Designing a nanobody against streptococcal Aquaporin Z

A phenylalanine, its aromatic ring carried on a helix, is the most distinctive residue of the site studied here. The target is Aquaporin Z from Streptococcus, or possibly one domain of it, and the binder is a nanobody. Every structure and binding outcome below is computed, not measured.

Target sequence: MKEFLMEKIQTSQPYTNAELAWLLENIGHPVPAIRDELVYASFCHIFLEGLVTREQAQSLLQFSQETSPLSLESSTLK

Starting nanobody: QVQLVESGGGLVQAGGSLRLSCAASGRTFEIIMVGWFRQAPGKEREIVGAIFSNLGFAYYADSVRGRVTISRDYAQNTVYLQMNSLKPEDTAVYYCAALRVDETLGPTTRDNWAYWGQGTQVTVSS

Here is the predicted structure of the unmutated complex.
Amino acid sequence: MKEFLMEKIQTSQPYTNAELAWLLENIGHPVPAIRDELVYASFCHIFLEGLVTREQAQSLLQFSQETSPLSLESSTLK
Amino acid sequence: QVQLVESGGGLVQAGGSLRLSCAASGRTFEIIMVGWFRQAPGKEREIVGAIFSNLGFAYYADSVRGRVTISRDYAQNTVYLQMNSLKPEDTAVYYCAALRVDETLGPTTRDNWAYWGQGTQVTVSS
């Protein structure tokens, strides 16, 4: 999955629910190359290029609201 | 409805620093991302960076990586762009924008950046 998603950032193909689930599971990944360069970059790519359905985007918003931003806020742990 | 107001722009010497603010009001909890964009005269608007609204992760464009930091004050619904080591080529109007998911039909598009501030001018003199 990781290598496939690394290549997918260079495309304009829609994301599947399985691919989004993998990205969500890895948001807090301890390895910066995965967390920042793959997961963050994928979400930025998705929303800048519009690569998810409305239903998928609503699910992502709901996930972010159910997850405490303060517990994931890495800038406060610098 | 969401309203965005940028502030903190101005004239600064090369090598200097500025902090821009983007204050959000209205139905702000539906925003999934806040982005900073800039447009220099005669050029296309480009992304500077973005932050996931509730997750606190930030993305930075390669042209500014290492020189900018995006941070958020959840209590004041404000996103900051700290810019350091400013160069004349950073001269532009800087905009903040918000991405809301409940305004999309089908795949999310660039048009889903539906709320934009009026912009704040940053001028970097040599």

Numbering is sequential along each chain. Target residues are always identified as such, and all others belong to the binder, whose binding loops are CDR1, CDR2 and CDR3. Each mutant is made from, and compared with, the current lead. Initially this is the starting nanobody, which has no reliable placement on the target.

1. What happens with Phe52Asn in CDR2? Prediction: A loss is predicted, and the starting design stays. A large aromatic ring gives way to a small polar amide. Neither version can be placed with confidence, so no contact explains the result.

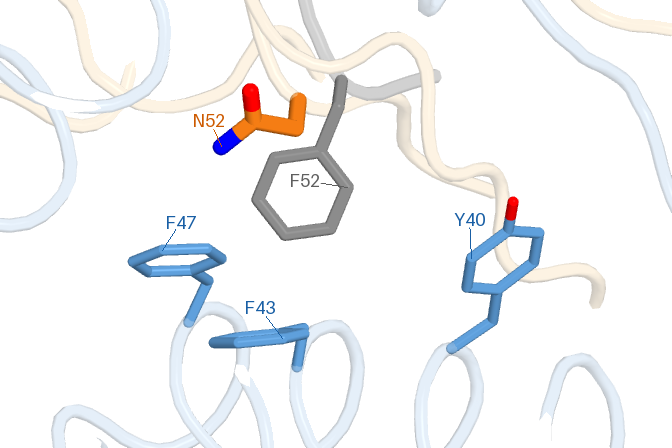
Phe52Asn, with the old side chain in gray, the new one in orange, and target Tyr40, Phe43 and Phe47 in blue. In every panel, a dashed line is a polar contact in that particular model; some don't hold up in repeat predictions, and the text doesn't count them.

2. How does Tyr59Phe in CDR2 fare together with Pro107Trp in CDR3? Prediction: The predicted effect is negative, and both are dropped. One removes a hydroxyl, while the other exchanges a backbone-restraining ring for a bulky indole. The binding arrangement remains uncertain, and neither replacement can be blamed alone.

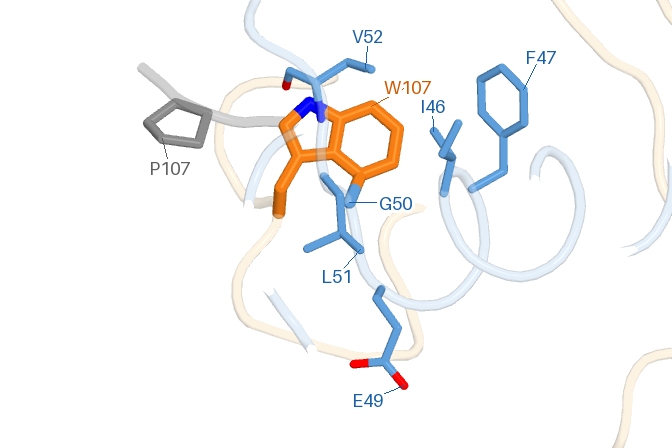
Pro107Trp near target Phe47, Gly50 and Leu51, with the old binder overlaid on the new pose.

3. What does Phe52Met do in CDR2? Prediction: It is predicted to be tolerated, performing about the same, so the current lead keeps Phe52. Methionine, unlike asparagine, preserves hydrophobic bulk. That may matter here, although there is no dependable pose to confirm it.

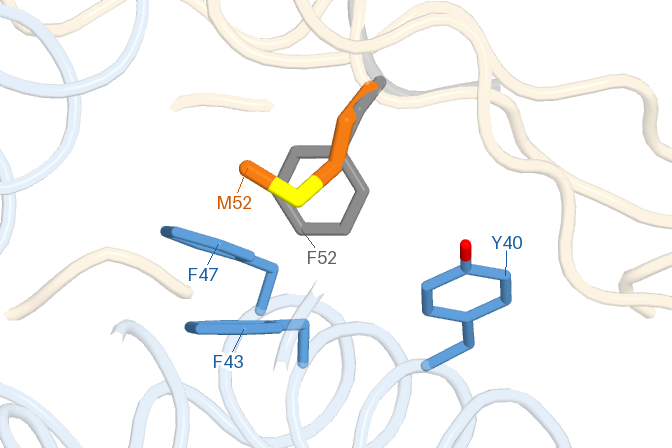
Phe52Met beside target Tyr40, Phe43 and Phe47.

4. What follows from Asp102Glu and Leu105Tyr, both in CDR3? Prediction: This is a predicted gain, and the mutant becomes the current lead. A pose now emerges, in which the longer acid and the new aromatic residue each graze target Arg54. Both chemistries suit arginine, but such faint contacts explain little, and the credit cannot be divided.

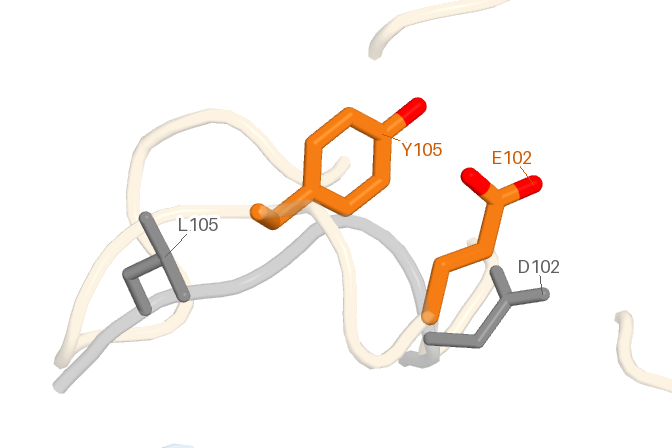
Asp102Glu and Leu105Tyr, with the old binder overlaid on the new pose and no target residue near enough to draw.

5. How does CDR1 respond to Glu30Asn with Ile32Leu? Prediction: The pair is predicted to be advantageous and is carried forward. Glu30 only brushes target Leu61, whereas Asn30 rests against it. Leu32 keeps its predecessor's contacts with target Phe47, Leu60 and Leu61. Removing a charge beside this hydrophobic patch may help, as may the altered branching.

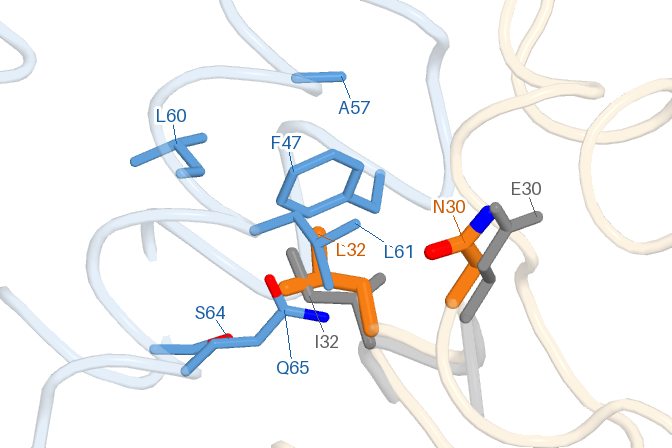
Glu30Asn and Ile32Leu with target Phe47, Leu60 and Leu61.

6. What is the effect of Glu103Gly in CDR3? Prediction: A predicted loss leaves Glu103 in place. The glutamate has no lasting target contact, while glycine makes a backbone hydrogen bond to target Gln58. However, the binder shifts and Thr109 leaves target Phe47. Added loop flexibility may cost more than the new bond supplies.

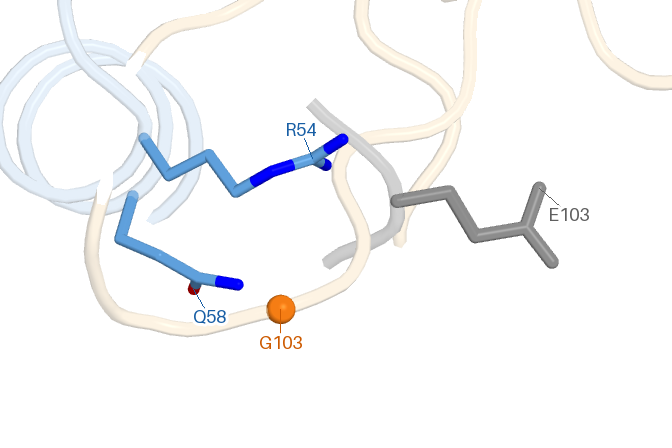
Glu103Gly near target Arg54 and Gln58, with the old binder overlaid on the new pose.

7. How does Gly106Arg in CDR3 compare? Prediction: It is predicted to be damaging and is discarded. Gly106 has no consistent partner on the target, yet with arginine the placement becomes unreliable. The loop may need glycine's small size or backbone freedom.

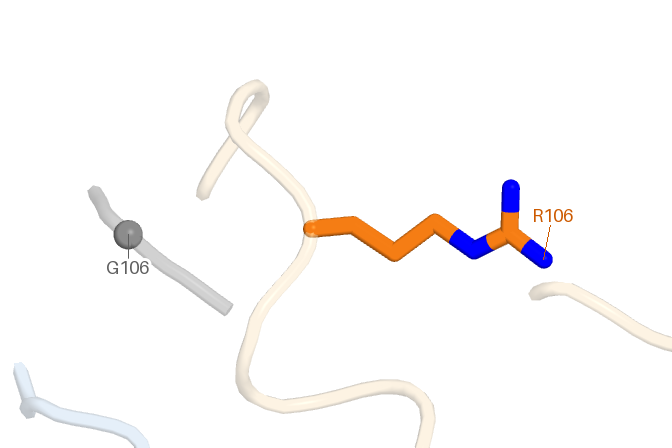
Gly106Arg overlaid on the earlier pose, with no target residue within drawing range.

8. What if Phe29Ser in CDR1 accompanies Gly106Arg? Prediction: The predicted effect is negative, and the current lead stands. Phe29 makes a backbone hydrogen bond to target Gln65, but the mutant has no trustworthy pose. Since Gly106Arg is unfavorable alone, serine's own contribution is unknown.

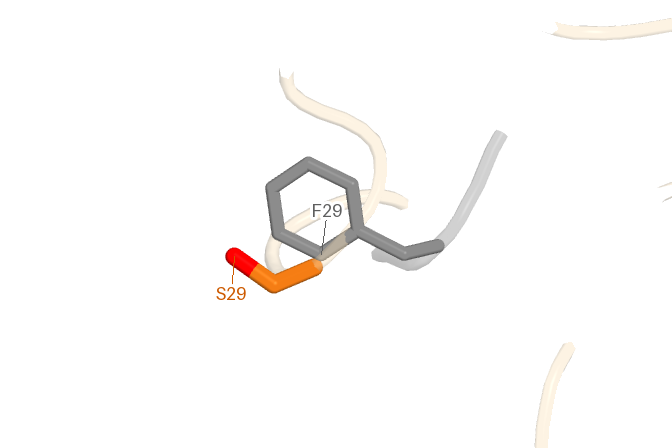
Phe29Ser, with no target residue close enough to appear.

9. What comes of Asn54Ser and Phe57Trp in CDR2? Prediction: A large predicted loss rules out this mutant. Asn54 touches and hydrogen-bonds to target Ser64, while Phe57 nestles against target Ile27, Tyr40 and Phe43. After the replacements, no clear pose survives. Serine may be too short or tryptophan too bulky, but the pair cannot distinguish these possibilities.

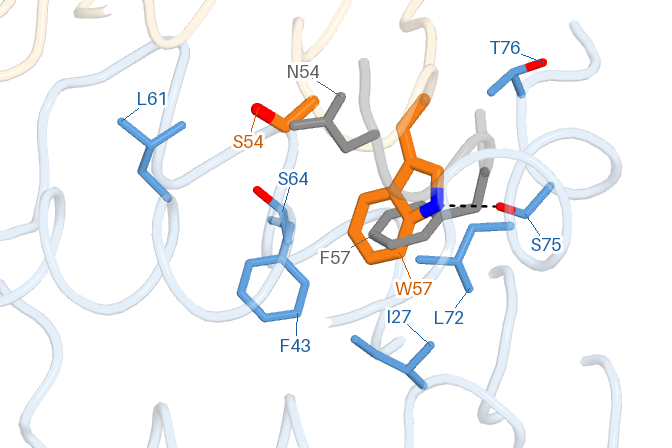
Asn54Ser and Phe57Trp among target Ile27, Phe43, Ser64 and Leu72.

10. What does Phe52Met do in the current lead? Prediction: This time it is predicted to be damaging, so Phe52 stays. The ring lies against target Phe43, and methionine leaves the placement uncertain. A replacement tolerated in the poorly placed starting design may become costly once there is an aromatic contact to lose.

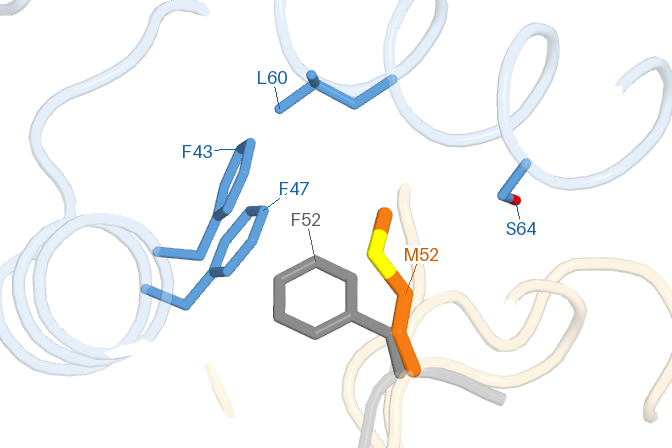
Phe52Met with target Phe43, Phe47, Leu60 and Ser64.

11. How does Asn54Val in CDR2 fare? Prediction: The predicted effect is positive, and Val54 joins the current lead. Asparagine's hydrogen bond to target Ser64 gives way to packing against target Phe47 and Leu60, plausibly a better use of this nonpolar surface. As the binder shifts, Phe52 reaches target Cys44 and Leu48, and Ser53 gains a backbone hydrogen bond to target Ser64. In exchange, Phe29 loses its bond to target Gln65, Leu32 leaves target Leu61, and Phe37 leaves target Leu48.

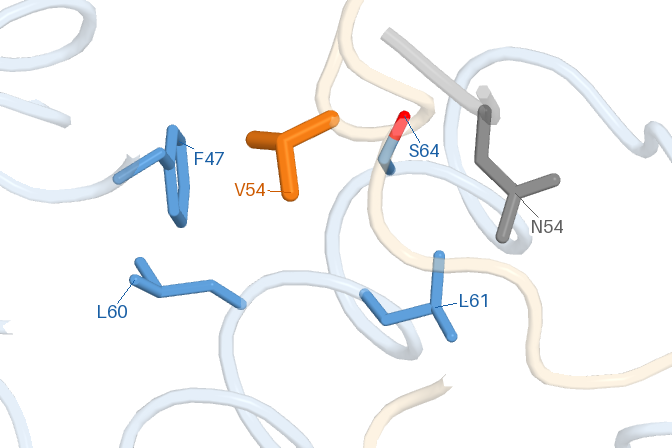
Asn54Val near target Phe47, Leu60, Leu61 and Ser64, with the old binder overlaid on the new pose.

12. What happens with Ala58Leu in CDR2? Prediction: It brings a predicted gain and is kept. Both residues make a backbone hydrogen bond to target Tyr40, so the local contact offers no explanation. Elsewhere, Pro107 meets target Leu51 while Asn30 parts from target Leu61, suggesting an indirect benefit.

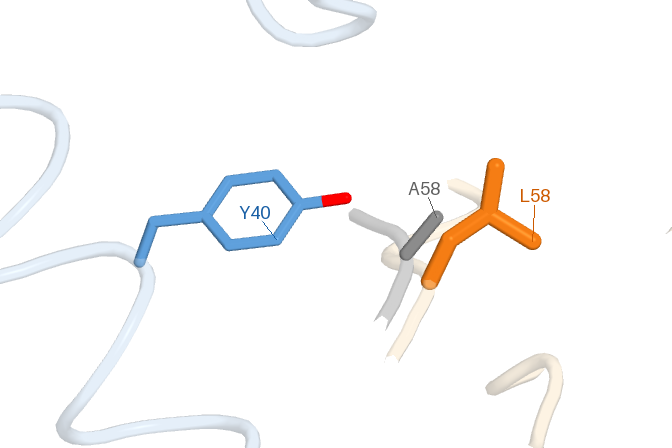
Ala58Leu beside target Tyr40.

13. What follows from the reversal Val54Asn? Prediction: It is predicted to be severely damaging, and valine remains. Val54 now sits against target Phe47, Leu60 and Leu61, whereas the asparagine mutant cannot be reliably positioned. This supports the inference that the patch prefers a hydrocarbon side chain to a polar amide.

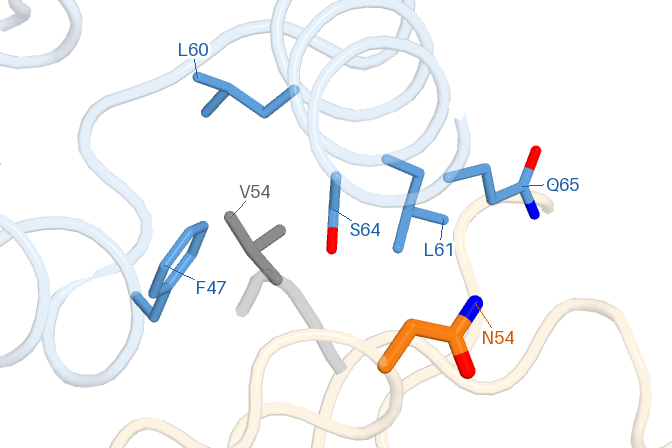
Val54Asn overlaid on the earlier pose, near target Phe47, Leu60 and Leu61.

14. How does Met33Phe in CDR1 combine with Gly106Arg? Prediction: The predicted effect is strongly negative, and neither is adopted. Met33 leans on target Phe47, and Gly106 now skims target Gly50, Val52 and Thr53. The mutant has no convincing pose. Either larger side chain could crowd the interface, but phenylalanine's share cannot be separated from arginine's.

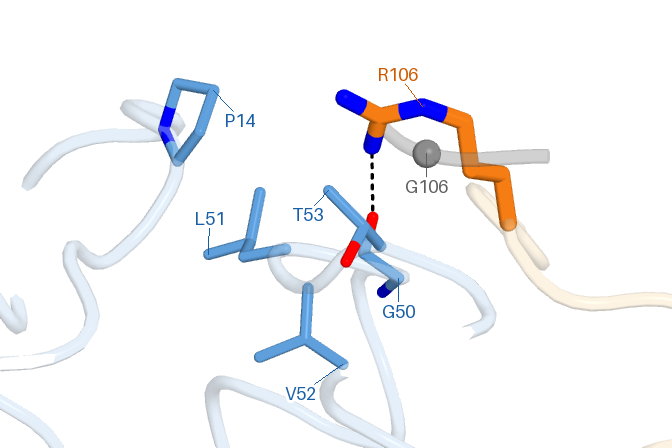
Gly106Arg among target Pro14, Gly50, Leu51, Val52 and Thr53.

15. What about Ser53Tyr in CDR2 with Tyr105Arg in CDR3? Prediction: The predicted loss is large, leaving the current lead unchanged. Tyr53 retains the backbone hydrogen bond to target Ser64. Tyr105 lightly touches target Arg54, but Arg105 finds no steady partner, and Thr104 also loses that target arginine as the pose moves. Repulsion between arginines or extra bulk at binder position 53 could be responsible.

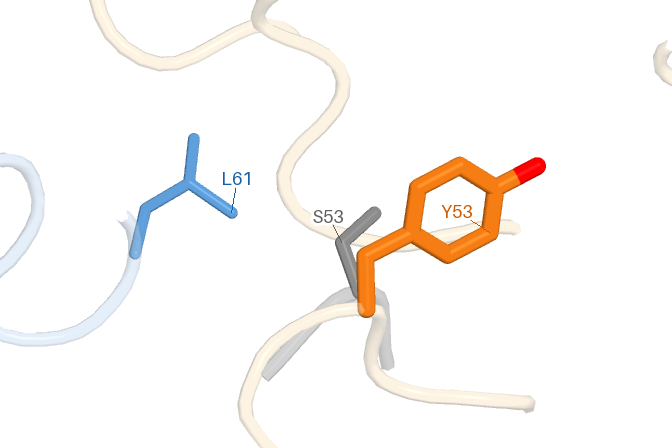
Ser53Tyr beside target Leu61.

16. What results from Val54Asn together with Glu102Asp? Prediction: A loss is predicted, and both reversals are set aside. Instead of valine's contacts with target Phe47, Leu60 and Leu61, Asn54 touches target Ser64 and makes a backbone hydrogen bond to target Ser68. Glu102's backbone hydrogen bond to target Arg54 gives way to glancing contacts with target Arg54 and Gln58. In the shifted pose, Phe29 regains target Gln65, and Phe37 and Ile47 meet target Leu48, but Phe52 loses target Cys44, Phe47 and Leu48. The new contacts apparently do not repay the lost CDR2 packing. They also leave unclear why the loss is milder than with Val54Asn alone.

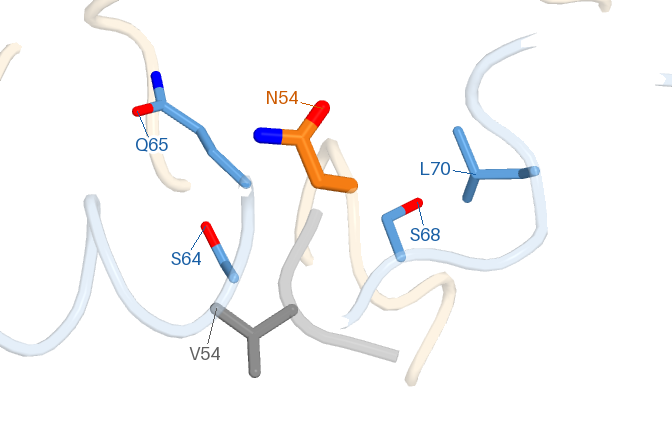
Val54Asn near target Ser64, Gln65 and Ser68, with the old binder overlaid on the new pose.

The best design overall is mutant 12, carrying Glu30Asn, Ile32Leu, Asn54Val, Ala58Leu, Asp102Glu and Leu105Tyr. It shows a large predicted gain over the start, with moderate confidence in its modelled interface.

Final sequence: QVQLVESGGGLVQAGGSLRLSCAASGRTFNILMVGWFRQAPGKEREIVGAIFSVLGFLYYADSVRGRVTISRDYAQNTVYLQMNSLKPEDTAVYYCAALRVEETYGPTTRDNWAYWGQGTQVTVSS

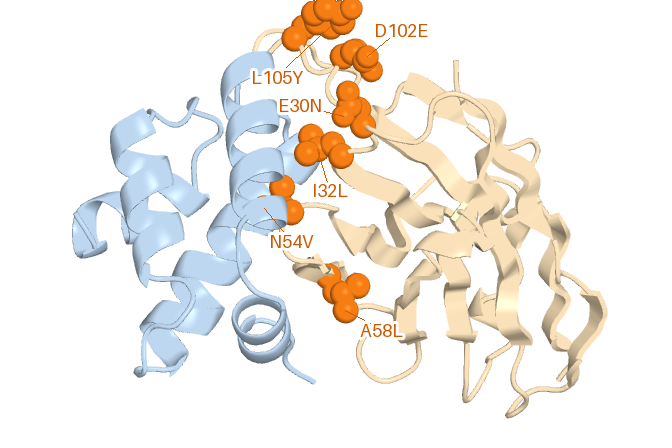
The final complex, with the target in pale blue, the binder in pale orange, and side chains that differ from the start as orange spheres.

The predictions favor a binder that surrounds target Phe47 with hydrophobic side chains: Leu32, Met33, an aromatic Phe52 and, most clearly, a compact nonpolar Val54, which also reaches target Leu60 and Leu61. Around this core, Leu55 meets target Ile27 and Leu72, Phe57 meets target Tyr40 and Phe43, and Tyr59 covers target Leu48. Backbone hydrogen bonds join Ser53 and Leu55 to target Ser64, and Leu58, preferred over alanine, to target Tyr40. In CDR3, Glu102 and Thr104 engage target Arg54, Val101 touches target Gln58, and Pro107 rests on target Pro14 and Leu51.

The predictions disfavor asparagine at binder position 54, asparagine or methionine in place of Phe52, glycine at 103 and arginine at 106. Larger aromatics at binder positions 33, 53, 57 and 107, and arginine at 105, also deserve caution, although that evidence comes only from paired replacements.